Biochemist: The target is a DUF4258 domain-containing protein from Planctomycetales.

Target sequence: MQVIWNYEPGENVAHIEEHGLTVEDVEFVLENYESEGISHSSHRPCVFGYTPDQVYIIVVYDPIDENTVYPITAYEVAEP

Starting binder: GLSPQERALAYVKAYQYGRQQLGYPGPPDPNDDPNGPPNPNLPPPESPAELYDRMIEAFQQEPPSERRDFALRALRELRRRLRQ

In silico complex, binder last:
């Protein structure tokens, strides 16, 4: 799976970092998630899982093609 | 030519522009809540192939422009990459 990151100000990396997460946290969860879902507000796919530091997060992304994703945002959520 | 990174970001922009053309929220969405109520103004959920076909059709109806022509080329390529 390929993950696309844009490091310009105001782009997806900046949004991830505003929530105290790293690119590595998001990539780990995208490959090791506990569950899947659909974002109610945007109809985007999302995944839920633990970062290497045991923080439970959501990752919302655009599925660019079958093997390529663009993360939109990620942040800590309550465990199920 | 474009670098691999520049090409990848161009595909992302075309996909997001296609979503915007169909009335979906644009990125980023800081209020995206997967547990919130459905947005009644969004189109019904659809398959990836149907989404691409609708995006392409929408841009075909626009007057020619550099942005529109680029979006069409990128979206048609992404559509071809889908497996069935």
């Amino acid at each position: 799976m390929q993950v696309i990151w844009n490091y310009e100000p105001g782009e997806n990396v900046a949004h991830i970092e505003e929530h105290g997460l790293t690119v590595e946290d998001v990539e780990f969860v995208l490959e090791n998630y506990e569950s899947e879902g659909i974002s109610h507000s945007s109809h985007r796919p999302c995944v839920f899982g633990y970062t290497p530091d045991q923080v439970y997060i959501i990752v919302v992304y655009d599925p660019i093609d079958e093997n390529t994703v663009y993360p939109i945002t990620a942040y800590e959520v309550a465990e199920p | 030519g474009l670098s691999p990174q520049e090409r990848a970001l161009a595909y992302v922009k075309a996909y997001q522009y296609g979503r915007q053309q169909l009335g979906y929220p644009g990125p980023p969405d800081p209020n995206d809540d997967p547990n919130g109520p459905p947005n009644p103004n969004l189109p019904p959920p659809e398959s990836p192939a149907e989404l691409y076909d609708r995006m392409i059709e929408a841009f075909q109806q626009e007057p020619p422009s550099e942005r529109r022509d680029f979006a069409l080329r990128a979206l048609r390529e992404l559509r071809r990459r889908l497996r069935q």

Structural biologist: Every structure and binding outcome here is computed, not measured.

Biochemist: Are the binder swaps R19E, N31L and L78Y together beneficial, detrimental or neutral?

Structural biologist: Strongly detrimental, by prediction. In the starting binder, Arg19 in helix 1 hydrogen-bonds to the backbone of target Ser42, Leu78 in helix 3 rests against target Ile64, and loop residue Asn31 has no stable partner. The candidate cannot be placed reliably, so its contacts offer no explanation.

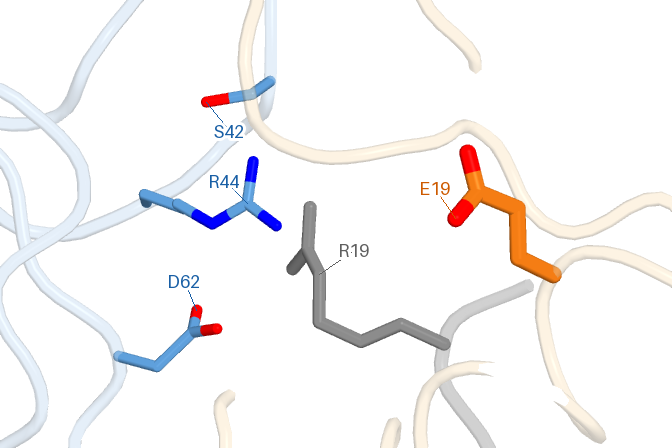
R19E overlaid on the earlier pose near target Ser42, Arg44 and Asp62, with the old side chain gray, the new one orange and target residues blue. Only one of the repeated predictions is pictured each time, with dashes for its possible hydrogen bonds; the text follows the consensus of the predictions, so the two can differ.

Biochemist: With P25L and L42F, does binding go down?

Structural biologist: Yes, predicted binding falls. Both sit in the binder's long loop. Pro25 lies against target Ser42, a contact leucine loses. Phe42 replaces leucine's packing on target His43 with a backbone hydrogen bond. Binder Pro30 gains contacts, but removing a proline may leave the loop less ordered.

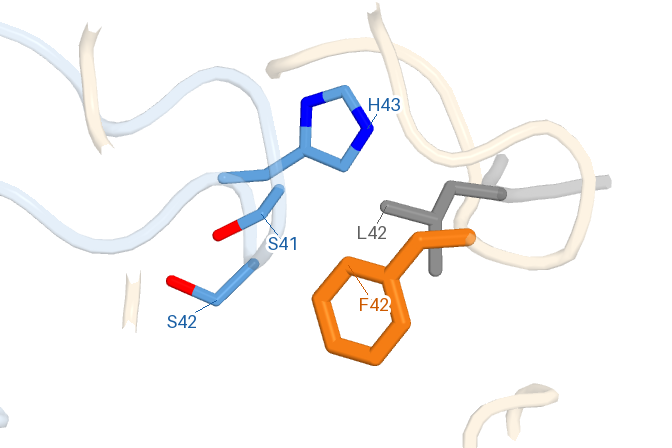
L42F beside target Ser41, Ser42 and His43.

Biochemist: What do A8P, R19E and R81K do to the interaction?

Structural biologist: They are predicted to loosen it. Glu19 forms a salt bridge with target Arg44 but lies near the like-charged target Asp62. Binder Pro8 still meets target Ile4, and Lys81 keeps the bridge to target Asp65. Binder Gln5 and Gln16 lose their hydrogen bonds, perhaps because proline distorts helix 1.

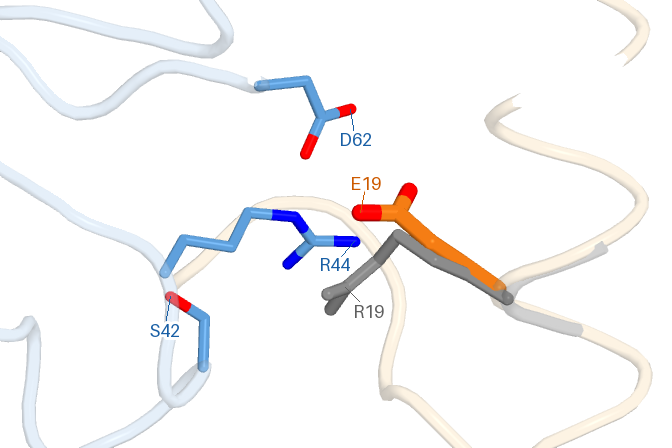
R19E with target Ser42, Arg44 and Asp62.

Biochemist: Which label fits A8P, D32G and R81V?

Structural biologist: Severely detrimental in the model, with no dependable pose. Glycine removes the loop carboxylate that hydrogen-bonds to target Ser39 and Ser41, valine cannot bridge to target Asp65, and proline again interrupts helix 1. Any of these could contribute.

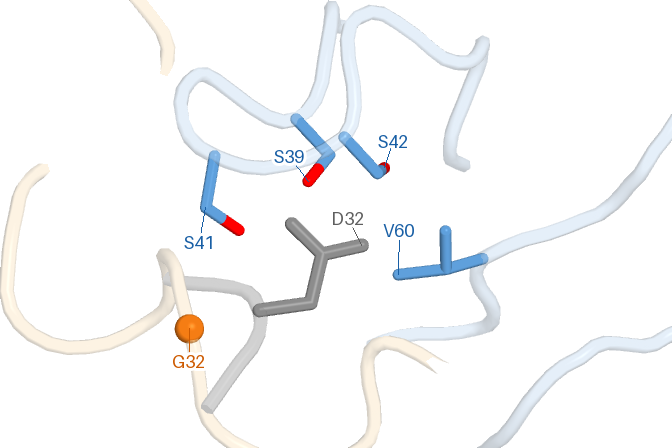
D32G near target Ser39, Ser41, Ser42 and Val60.

Biochemist: Does binding drop after L9G and N31Y?

Structural biologist: Yes, it is expected to drop. Gly9 gives up leucine's contact with target Asn6, and nearby binder Gln5 loses its hydrogen bond to target Trp5. Glycine may also weaken the helix. Tyr31 reaches target His19, but the added loop contacts apparently do not compensate.

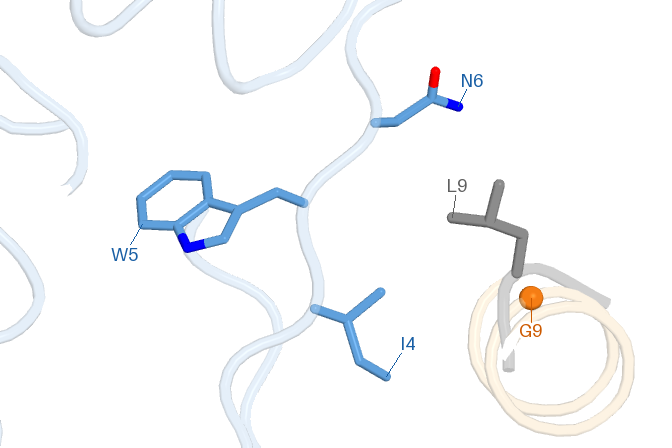
L9G beside target Ile4, Trp5 and Asn6.

Biochemist: How do A8I, R19S and P34E affect the interaction?

Structural biologist: They loosen it greatly in the prediction, leaving the pose uncertain. In the current lead, Ala8 touches target Ile4, Arg19 reaches target Ser42, and Pro34 nestles against target Phe48 and Ile58. A charge may suit that nonpolar spot poorly, though all three changes are suspects.

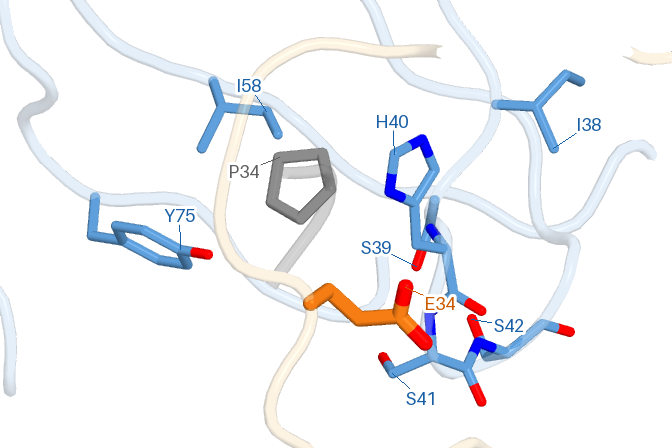
P34E overlaid on the earlier pose near target Ser39, His40, Ile58 and Tyr75.

Biochemist: Beneficial, detrimental or neutral for P28N with L42S?

Structural biologist: Neutral, as computed. Binder Pro28 only grazes target Ile72, whereas Asn28 settles against target His15. The smaller Ser42 in the binder loses most of leucine's contact with target His43. Gain and loss may cancel, or both may matter little. The starting binder remains the current lead.

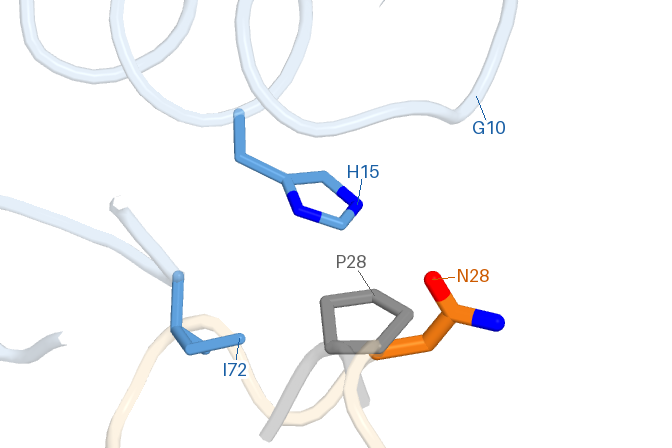
P28N near target Gly10, His15 and Ile72.

Biochemist: Is binding lower with R19Q, P27D and D32K?

Structural biologist: Yes, predicted binding is far lower, and no trustworthy pose emerges. Binder Pro27 only brushes target Arg44 and Ile72, but Arg19 and Asp32 both make hydrogen bonds. Lysine reverses the charge at 32 and cannot accept bonds from the target's serines, a plausible but unisolated cause.

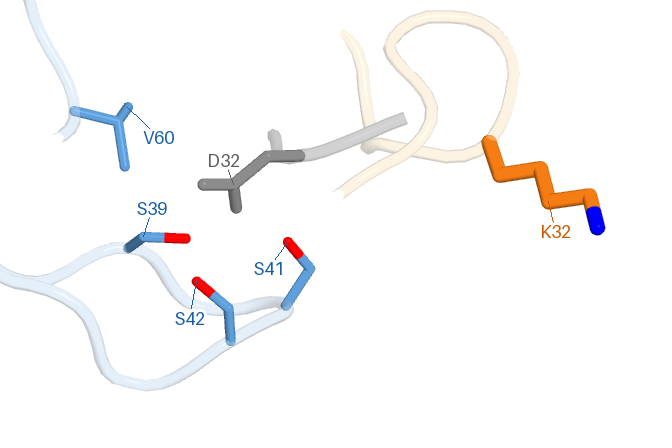
D32K overlaid on the earlier pose near target Ser39, Ser41, Ser42 and Val60.

Biochemist: What happens to the interaction with Q21A and P48L?

Structural biologist: It is predicted to tighten. Position 21 in helix 1 has no lasting target contact either way. In helix 2, Leu48 lies against target Pro63 and Asp65, which proline did not steadily reach. That added packing is the likelier reason, although binder Arg19 also gains a bond to the backbone of target His43, while binder Pro45 leaves that residue. This becomes the current lead.

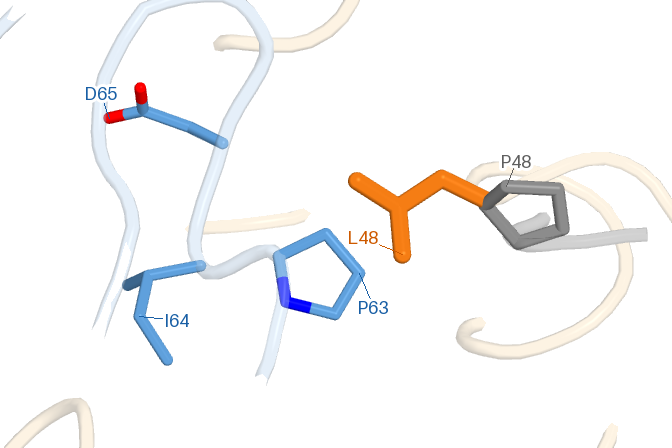
P48L with target Pro63, Ile64 and Asp65.

Biochemist: How would you label V12Y with P34R?

Structural biologist: Heavily detrimental, by prediction. Binder Val12 fits among target Ile4, Ile64 and Tyr70. Tyrosine loses Ile4 but gains a hydrogen bond to target Asp62. Position 34, only lightly engaged in the current lead, stays so as arginine. The contacts hardly explain so large a fall; crowding in the helix or lost loop rigidity might.

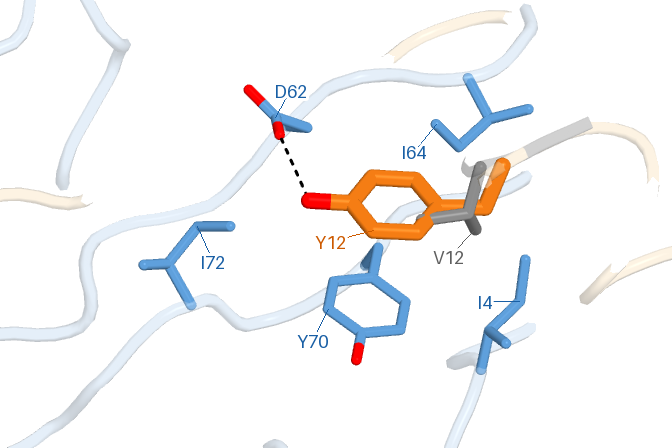
V12Y among target Ile4, Asp62, Ile64, Tyr70 and Ile72.

Biochemist: Do G1Q and Q16R bring binding down?

Structural biologist: No, predicted binding goes up. The binder's first residue has no stable contact before or after. Arg16 in helix 1 gives up glutamine's hydrogen bond to target Asp62 and just skims target Glu11 and Tyr70, while binder Pro38 meets target His40. A positive charge may suit these acidic surroundings, though the contacts are thin evidence. Both swaps join the current lead.

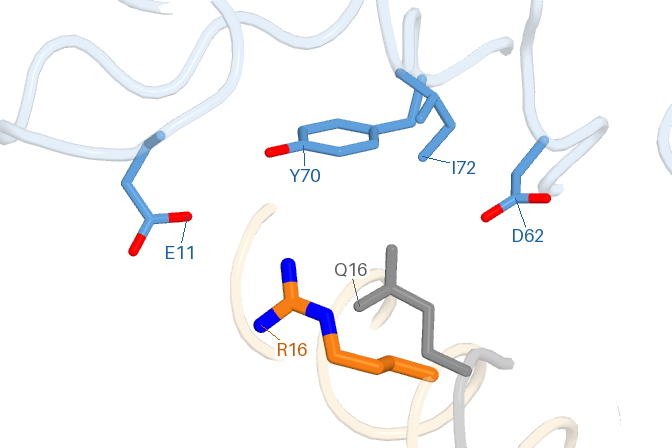
Q16R near target Glu11, Asp62, Tyr70 and Ile72.

Biochemist: What is the effect of Y15I, P28D and E62M on the interaction?

Structural biologist: The model has it tightening. Binder Pro28 lies on target Ser42, Val60 and Thr73; aspartate instead forms a salt bridge with target Arg44 and touches target Ile72. Binder Tyr24 gains a hydrogen bond to target His43, and binder Pro30 engages target His15 and His19.

In helix 1, Ile15 keeps target Ile64 but drops tyrosine's contacts with Asp62 and Pro63, and binder Val12 also loses some packing. Met62, like the glutamate before it, has no steady partner. A better seated loop may explain the gain, and all three swaps carry forward.

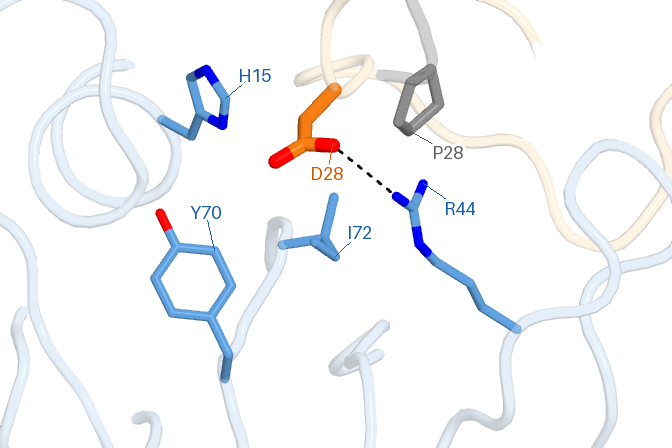
P28D near target His15, Arg44, Tyr70 and Ile72, with the old binder overlaid on the new pose.

Biochemist: Are L9S and L78W beneficial, detrimental or neutral?

Structural biologist: Sharply detrimental in the prediction, with no reliable placement. Serine shortens the side chain that rests on target Asn6. Binder Leu78 now scarcely reaches target Ile64, so tryptophan's bulk might disturb the binder's own helices, but that is conjecture.

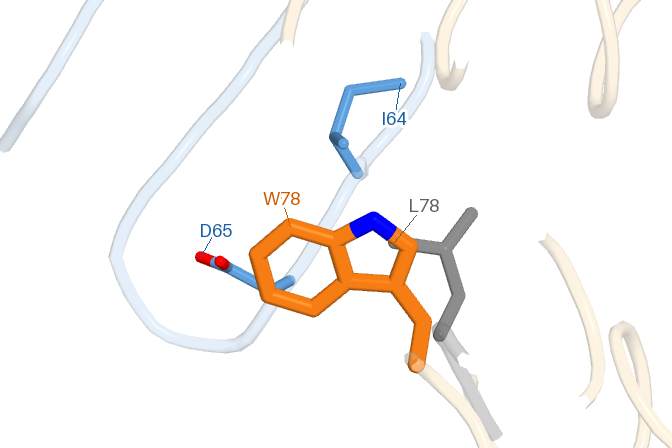
L78W near target Ile64 and Asp65.

Biochemist: After A8E and L48M, does binding decline?

Structural biologist: Yes, steeply, as modelled. Binder Glu8 still touches target Ile4, and Met48 still touches target Pro63 and Asp65. Only binder Pro30's backbone bond to target His19 disappears, which explains little. Placing a charge against nonpolar Ile4 may be costly, as may methionine's flexibility.

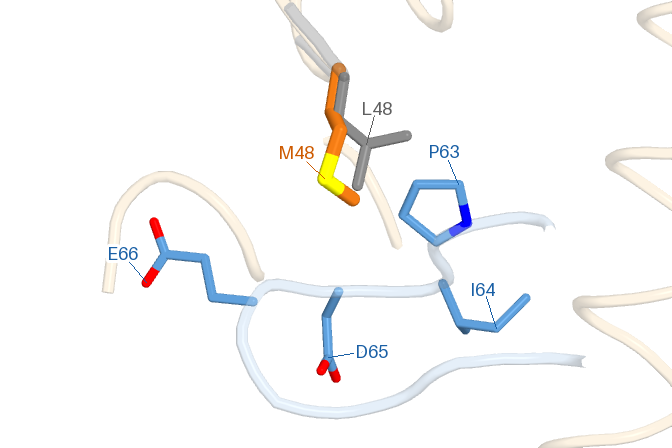
L48M beside target Pro63, Ile64, Asp65 and Glu66.

Biochemist: What do Y24W and L42F do to the interaction?

Structural biologist: They are expected to loosen it considerably. Trp24 stays against target His43 but loses tyrosine's hydrogen bond to it. Phe42 gains packing and a backbone bond there, yet binder Pro34 loses its backbone pairing with target His40. Two larger rings around one histidine may displace the loop.

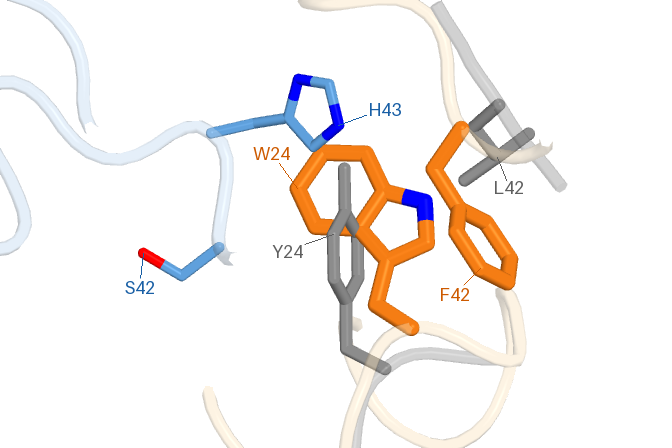
Y24W and L42F around target Ser42 and His43.

Biochemist: Which label goes to L9F, R16Y and N31K?

Structural biologist: Markedly detrimental, as computed. Phe9 extends its contact from target Asn6 to Ile4 and Trp5. However, Tyr16 loses the salt bridge that Arg16 makes to target Glu11 in the current lead, and Lys31 loses asparagine's faint touch on target His19 and Tyr75. The binder's Tyr24 hydrogen bond, Asp28 salt bridge and Pro30 packing also go, probably outweighing the gain.

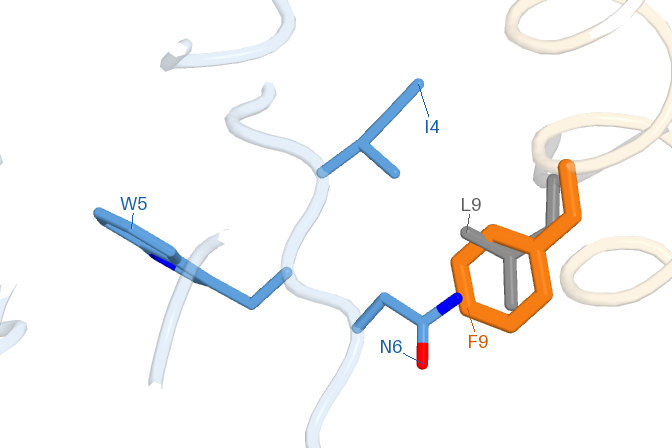
L9F against target Ile4, Trp5 and Asn6.

Biochemist: Which design is best overall?

Structural biologist: The one carrying G1Q, Y15I, Q16R, Q21A, P28D, P48L and E62M. Its predicted binding is far better than the starting binder's, and its interface is modelled with confidence.

Final binder: QLSPQERALAYVKAIRYGRQALGYPGPDDPNDDPNGPPNPNLPPPESLAELYDRMIEAFQQMPPSERRDFALRALRELRRRLRQ

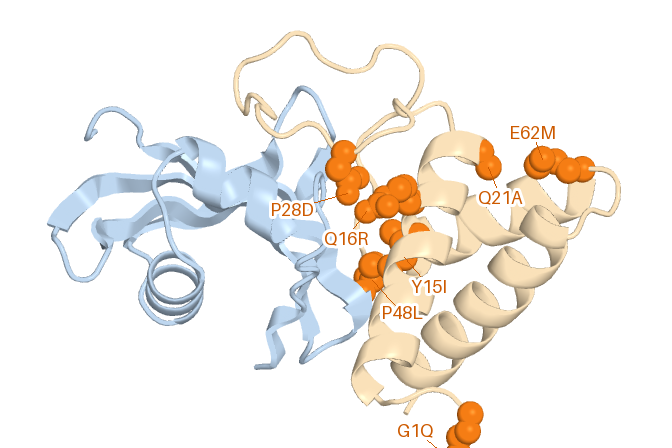
The whole final complex, with the target pale blue, the binder pale orange and side chains that differ from the start as orange spheres.

Biochemist: What does this target want from a binder?

Structural biologist: The predictions favor modest nonpolar side chains along helix 1: Ala8 on target Ile4, Leu9 on target Asn6, Val12 on target Tyr70, and Ile15, alongside Tyr11, on target Ile64. From helix 2, Leu48 covers target Pro63 and Asp65, while Tyr52 hydrogen-bonds to the backbone there.

They also favor matched charges, with binder Arg16 facing target Glu11, and binder Asp28 and Asp32 facing target Arg44. Asp32 additionally bonds to target Ser39, Ser41 and Ser42. Binder Arg19 bonds to the backbone of target Ser42 and seems worth keeping despite the nearby positive charge. In the loop, Tyr24 holds target His43, Pro30 meets target His15, and Pro34 meets target His40 and Ile58.

The predictions disfavor replacing Arg19, Asp32 or Pro34, putting proline or glycine in helix 1, adding charge at 8, and placing larger rings at 12, 24, 42 or 78. Because every swap comes with others, these preferences are inferences from combinations.